# Mutating a minibinder against a putative phage metallopeptidase domain-containing protein

The target was a putative phage metallopeptidase domain-containing protein from Thermofilaceae, possibly a single domain of it.

Target sequence: MPKLRYAHACDVEAMAKDIVEKLDMKWIRLEHVRFIRSTGSKSSATARIYGLPKSFQVAFNLPPLYVIEVISEKFDVLPAEKQVEVLVHELLHIPKSFSGGLRPHGKAVNSRVVRRLTEKYLSTLARR

Starting binder: QLPREAREVIERLRRTRPPGLTPLDLEILLRWLRGAVRAGKEEGIRRILGQMKKRFPSLTEEDKRIFVEAFR

The predicted pose of the binder on its target:
């Protein structure tokens, strides 16, 4: 019976840094975003994003922080193009205010926007 | 841009590409590897190379060294 485990995901960090740079997502302060992976998760999700609630920021005197978790059993088996799409989706939840809150699904975060940005990222591969 | 040795490995990997992958999958993995190498993220390098090996089983340890050296 697998236990839930977390670890830092330096590979996902490298992936996300490249995506943020190539898509010019200037509002994302990568020094305040961390990347983890989980194994043994019972979640049906492929990835999740956590924003540090304002109450924690005030109580512990912390800045806004984000964590992006990939669920290894679901994420690691995807083709790299699909991994890009998953990460673009999670990054889009980070609002331009970088407040520790999350943008909801809607006009700014939806499958159409995610696909368009994914295609934009892929187009940068031809610019070697 | 890339050394001849690295280009030859890429061509071989493309010829032996498993049917579940797109042509861009290798290019993406290589760009992520380059970023990890240039940032000095050893665990990231190891995991990306592991992902490459899982996707392209013909990848050898020498192939890995060729790529890492090419991206320094």
């Amino acid at each position: 019976m697998p236990k839930l485990r977390y670890a830092h995901a330096c590979d996902v960090e490298a992936m996300a840094k490249d995506i943020v740079e190539k898509l010019d997502m200037k509002w994302i302060r990568l020094e305040h975003v961390r990347f983890i992976r989980s194994t043994g998760s019972k979640s049906s999700a492929t990835a999740r994003i956590y924003g540090l609630p304002k109450s924690f920021q005030v109580a512990f005197n912390l800045p806004p922080l984000y964590v992006i978790e990939v669920i290894s059993e679901k994420f690691d088996v995807l083709p790299a193009e699909k991994q890009v799409e998953v990460l673009v989706h999670e990054l889009l939840h980070i609002p331009k205010s970088f407040s520790g809150g999350l943008r909801p699904h809607g006009k700014a975060v939806n499958s159409r926007v995610v696909r368009r940005l994914t295609e934009k990222y892929l187009s940068t591969l031809a610019r070697r | 841009q890339l050394p001849r040795e690295a280009r030859e490995v890429i061509e071989r990997l493309r010829r032996t590409r498993p049917p579940g992958l797109t042509p861009l999958d290798l290019e993406i993995l290589l760009r992520w590897l380059r970023g990890a190498v240039r940032a000095g993220k050893e665990e990231g390098i190891r995991r990306i190379l592991g992902q490459m090996k899982k996707r392209f089983p013909s990848l050898t340890e020498e192939d890995k060294r060729i790529f890492v050296e090419a991206f320094r």

All structures and changes in binding described here were predicted by computation, and none was measured.

## Step 1: R55->M

In binder helix 3, R55 hydrogen-bonded to the backbone of target D76 and L78. Methionine was predicted to be tolerated, and the starting binder remained the parent sequence. M55 only grazed target D76, V77 and L78, which suggests that those hydrogen bonds contributed little on balance.

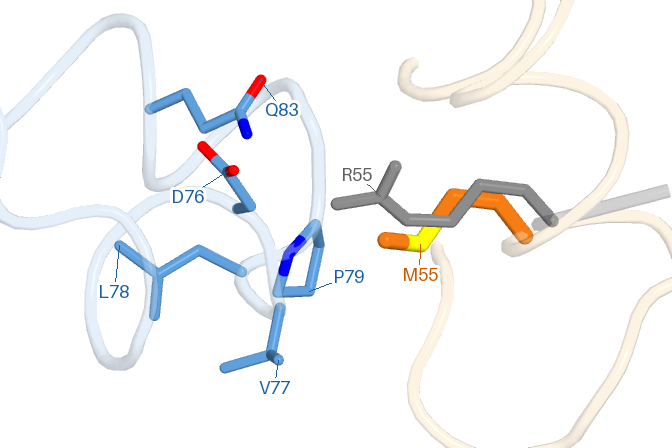
R55->M near target D76, V77 and L78, with the old side chain gray, the new one orange and target residues blue. Throughout, dashed lines are the polar contacts of just the one model drawn; the text counts only contacts that most of the models share.

## Step 2: I28->S/G44->A

The binder's I28, in helix 2, lay against target A80, E81, V84, L122 and L125, while G44 in helix 3 skimmed target C10 and D11. The calculation strongly disfavored the pair. No reliable bound arrangement emerged. A small polar serine would probably cover that largely hydrophobic patch poorly, though this step did not separate the mutations.

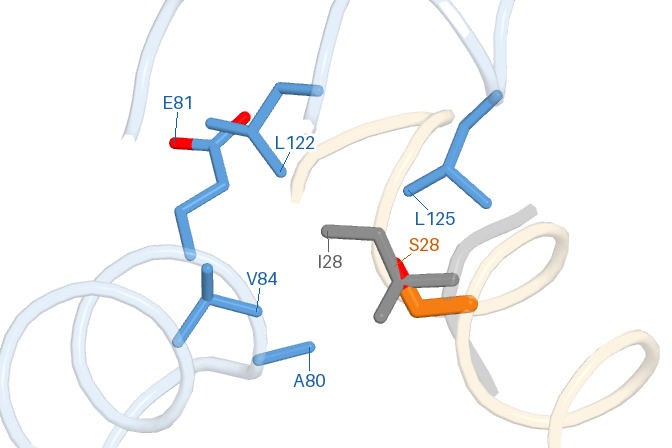
I28->S among target A80, E81, V84, L122 and L125.

## Step 3: Q1->W/G44->N

Q1, at the binder's N-terminus, had no persistent target contact, and G44 sat just within reach of target C10 and D11. This combination was predicted to be severely damaging. W1 stayed unengaged and N44 met target C10. Binder R55 gained a hydrogen bond to target Q83, but helix 2 lost contacts with target K22, V84 and L125. Accommodating asparagine may have shifted the binder.

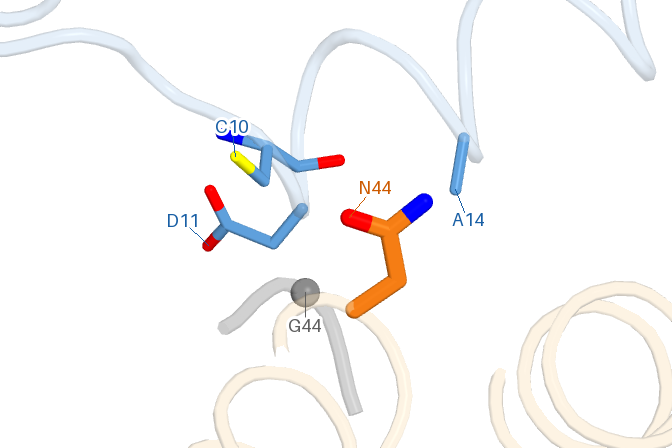
G44->N beside target C10, D11 and A14.

## Step 4: T22->I/R47->D

Binder loop residue T22 hydrogen-bonded to target E81. R47, in helix 3, touched target D11 and the similarly charged R37. The double mutation was heavily disfavored by the calculation, and the binder could not be placed with confidence. Isoleucine cannot make the side-chain hydrogen bond, and aspartate might be repelled by target D11, so either could have been responsible.

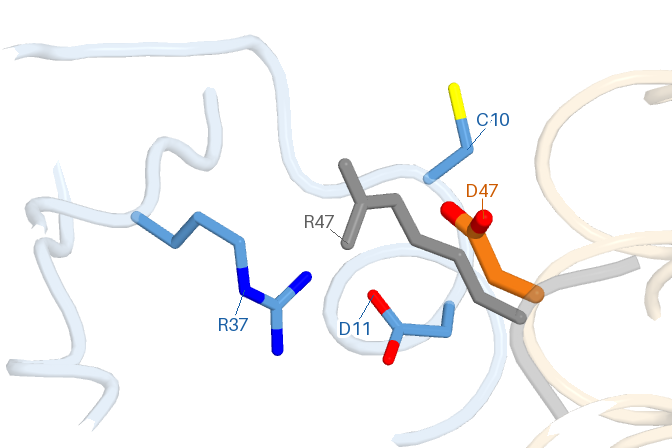
R47->D with target C10, D11 and R37.

## Step 5: I28->V/K41->E

Binder I28 covered the patch around target V84 and L122, and K41, in a binder loop, formed a salt bridge with target E13. The prediction was that changing both would be very damaging. The shorter V28 retained only target A80 and L125, while E41 touched target C10 and placed a negative charge near E13. Thinner packing and charge repulsion plausibly both contributed.

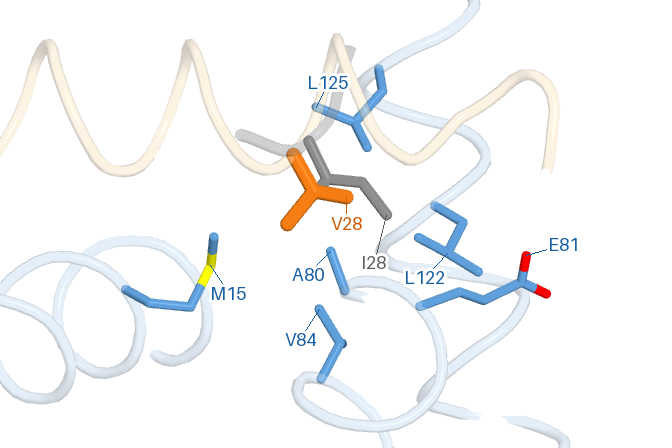
I28->V facing target A80, V84, L122 and L125.

## Step 6: D25->M/W32->Y

In binder helix 2, D25 hydrogen-bonded to the backbone of target A80 and E81. W32, on the same helix, contacted target M15, D18, A80 and V84 and hydrogen-bonded to Y121. These mutations were strongly disfavored, leaving no trustworthy model of the complex. Methionine cannot reproduce aspartate's hydrogen bonding, and tyrosine may fit differently from tryptophan, but their shares of the loss were unresolved.

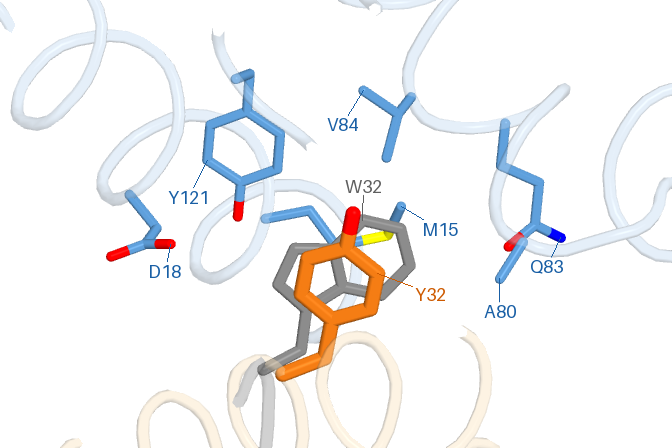
W32->Y amid target M15, D18, V84 and Y121.

## Step 7: D25->L/I48->T

Binder D25 engaged the backbone at target A80 and E81, and I48 in helix 3 rested on target D11. Together, the replacements were predicted to be highly damaging. The bound geometry was uncertain. Target A80 and E81 begin a helix, where exposed backbone NH groups typically welcome a carboxylate, so leucine may have left them without a partner.

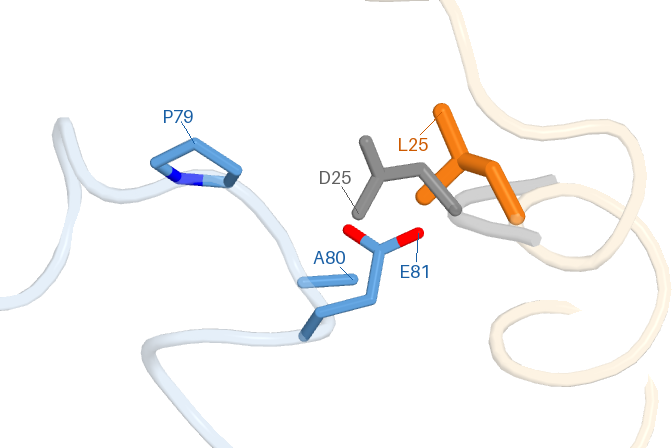
D25->L next to target P79, A80 and E81.

## Step 8: L24->W

L24, in binder helix 2, leaned on target L122 and L125. Tryptophan was neither favored nor disfavored by the calculation and was not kept. It preserved both contacts and reached target A126, but the extra bulk apparently offered no net benefit.

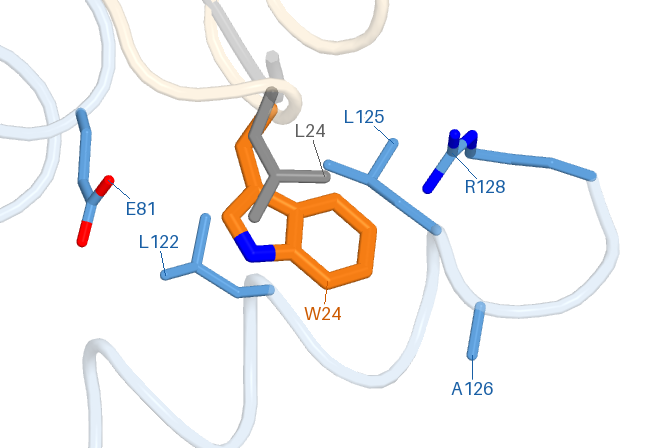
L24->W alongside target L122, L125 and A126.

## Step 9: W32->L

Binder W32 spanned two target helices, touching M15 and D18 on one and A80 and V84 on the other, and hydrogen-bonded to target Y121. Leucine alone was predicted to be severely damaging. No dependable complex was obtained. In this parent sequence, leucine's shape may have suited the site poorly, with nothing to compensate for the missing ring.

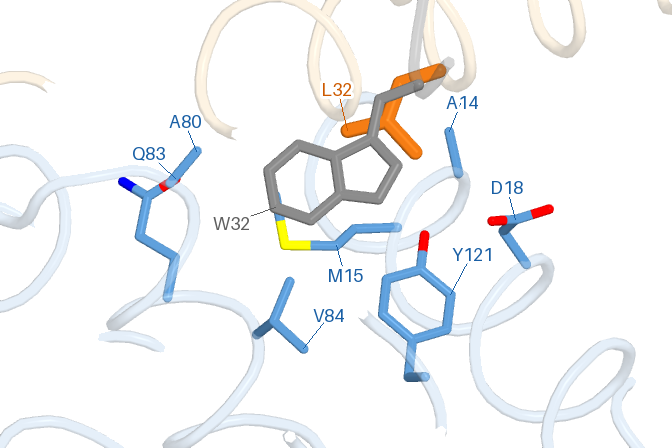
W32->L surrounded by target M15, D18, A80, V84 and Y121.

## Step 10: I48->T

The binder's I48, which lay against target D11, was now mutated by itself. The calculation disfavored threonine. T48 made no lasting target contact, and binder R31 lost its packing against target K22. The smaller, polar side chain may have supported the interface less well. The penalty was milder than in step 7, implying that D25->L had added harm there.

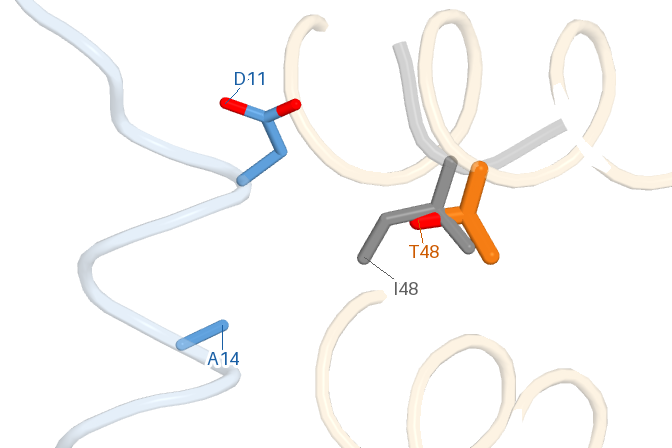
I48->T near target D11 and A14.

## Step 11: Q1->M/D25->R

Binder Q1 had no stable partner on the target, whereas D25 bonded to the backbone of target A80 and E81. The pair was predicted to be damaging. M1 remained free. R25 touched target P79 and formed a salt bridge with E81, but the backbone bonds disappeared, as did binder I28's contact with target V84 and binder R55's bond to target D76. The salt bridge seemed a poor substitute for aspartate's fit.

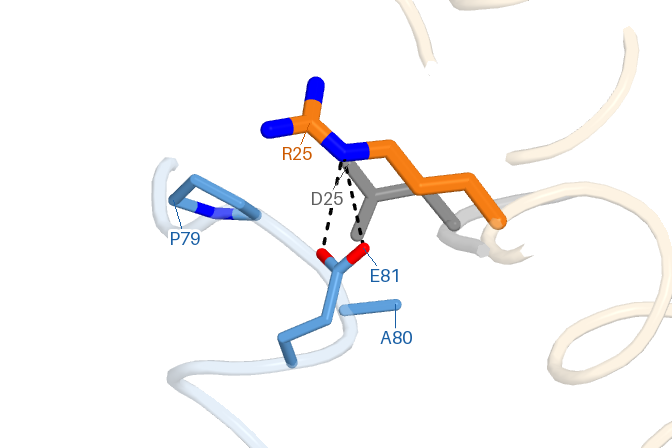
D25->R by target P79, A80 and E81.

## Step 12: R31->Y

R31, in binder helix 2, formed a salt bridge with target D18, hydrogen-bonded to the backbone and side chain of target T124, and touched target K22, Y121 and L125. Tyrosine was strongly disfavored by the calculation. No convincing placement was found. Arginine's charge and hydrogen bonds probably mattered more than its repulsion from target K22.

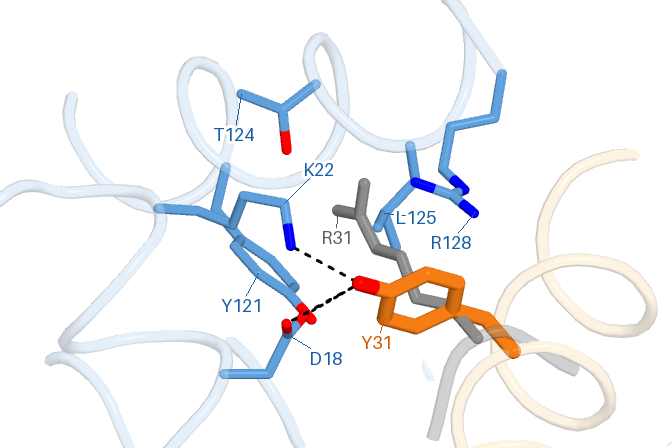
R31->Y with target D18, K22, Y121, T124 and L125.

## Step 13: E27->D/G44->A

E27 in binder helix 2 contacted target L125, and binder G44 brushed target C10 and D11. This pair was predicted to be advantageous and became the parent sequence. D27 still touched target L125 and A44 settled against target C10, although binder I48 lost target D11.

Alanine may have helped by adding a small nonpolar contact and steadying helix 3, but neither mutation was tested alone. Its presence here also points to I28->S as the likelier problem in step 2.

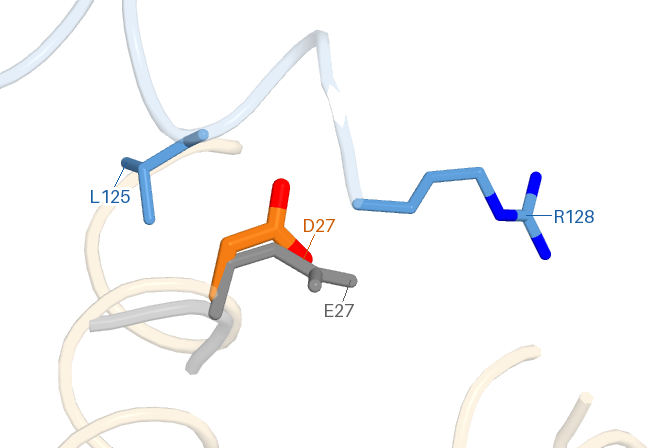
E27->D beside target L125 and R128.

## Step 14: R34->M/A44->M

R34 in binder helix 2 had no consistent target contact, and the newly adopted A44 touched target C10. The calculation disfavored the two methionines. M34 was unengaged, while M44 reached target C10, E13 and A14. Other contacts were gained and lost, with binder R31 leaving target Y121. As with asparagine, a larger residue at position 44 may have disturbed how the binder sat.

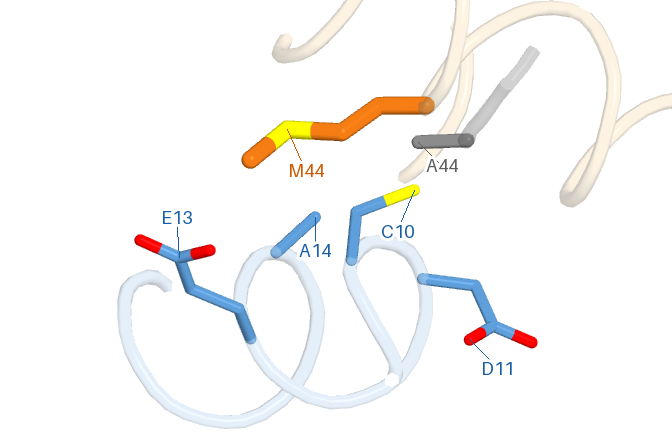
A44->M facing target C10, D11, E13 and A14.

## Step 15: I28->L/R47->Q

Binder I28 still occupied the patch around target V84, L122 and L125, and binder R47 lay against target D11 and R37. Strongly favored by the calculation, both mutations entered the parent sequence.

L28 exchanged target V84 for Y121. Q47 hydrogen-bonded to the backbone of target H8, C10 and D11, and binder I48 regained target D11, though some contacts went, including binder D25's bond to target E81. Glutamine plausibly helped by adding these bonds while removing a positive charge beside target R37, but leucine's contribution could not be separated.

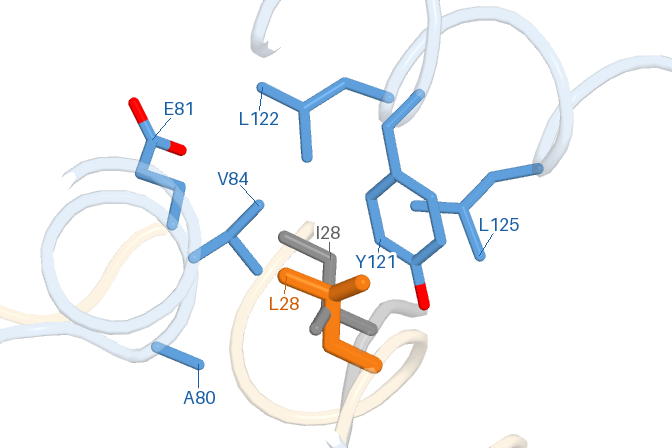
I28->L among target A80, V84, Y121, L122 and L125.

## Step 16: Q1->G/L59->M

Neither Q1 nor L59, both in binder loops, made sustained contact with the target. The mutations were predicted to be tolerated and were not carried forward. Both new residues stayed off the interface, consistent with the unchanged result, although binder L28 lost target Y121.

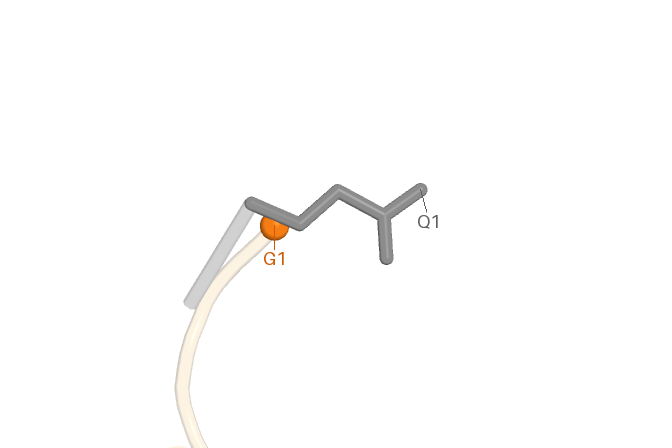
Q1->G, with no target residue close enough to show.

## Step 17: D27->M/W32->I

Binder D27 touched target L125, while binder W32 held its contacts with target M15, D18, A80, V84 and Y121. The calculation was about indifferent to this pair, so the parent sequence stood. M27 contacted target L125 and A126, and I32 contacted target A14 and M15. Binder L24 regained target L122, while binder L28 traded target E81 and L122 for M15.

Given step 9, this was surprising. Isoleucine's shape, the accompanying methionine or the updated parent sequence may have made up for the missing tryptophan.

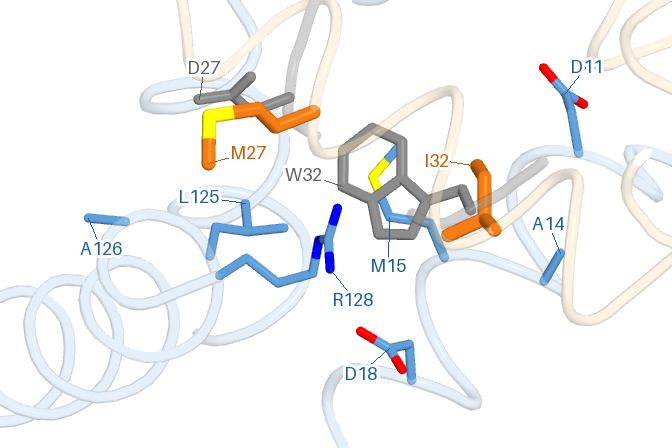
W32->I and D27->M with target A14, M15, L125 and A126.

## Step 18: L29->P

L29 in binder helix 2 had touched target A80 in the starting design but had no regular contact in the current parent sequence. Proline was predicted to be advantageous and was retained. It only grazed target A80. Binder R55 gained contact with that alanine, binder T22 and D27 lost target E81 and L125 respectively, and binder R34 approached the similarly charged target R128. These contacts do not explain the gain, especially as proline usually strains a helix.

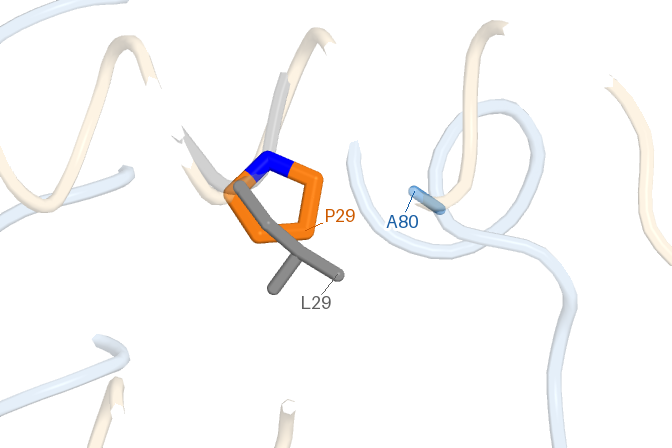
L29->P next to target A80.

## The resulting design

The best design carried E27->D/I28->L/L29->P/G44->A/R47->Q. The calculation strongly favored it over the start, and its interface was modelled with confidence.

Final binder: QLPREAREVIERLRRTRPPGLTPLDLDLPLRWLRGAVRAGKEEAIRQILGQMKKRFPSLTEEDKRIFVEAFR

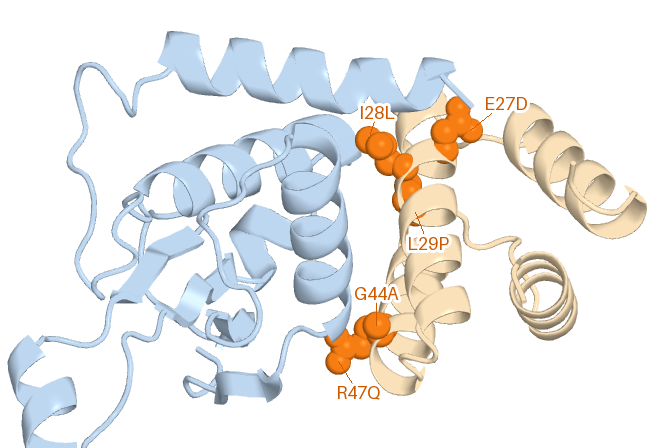
The whole final complex, with the target pale blue, the binder pale orange and side chains that differ from the start as orange spheres.

## What the predictions favor

On binder helix 2, the predictions favor aspartate at 25 for the backbone at target A80, a hydrophobic residue the size of leucine at 28 for target L122 and L125, and arginine at 31 for target D18 and T124. Tryptophan at 32 suits the site around target M15 and V84, although isoleucine was tolerated in one combination. On helix 3, they favor a small alanine at 44 against target C10, a neutral glutamine at 47 for the nearby backbone, and isoleucine over threonine at 48. The preferences at 25, 28, 44 and 47 rest on paired mutations.

By the same predictions, the binder should avoid hydrophobic or positive residues at 25, smaller ones at 28, tyrosine at 31, leucine at 32 and bulk at 44. Acidic residues facing target D11 or E13 also look risky. Extra contacts alone were a poor guide, since neither W24 nor the variant with M44 improved predicted binding.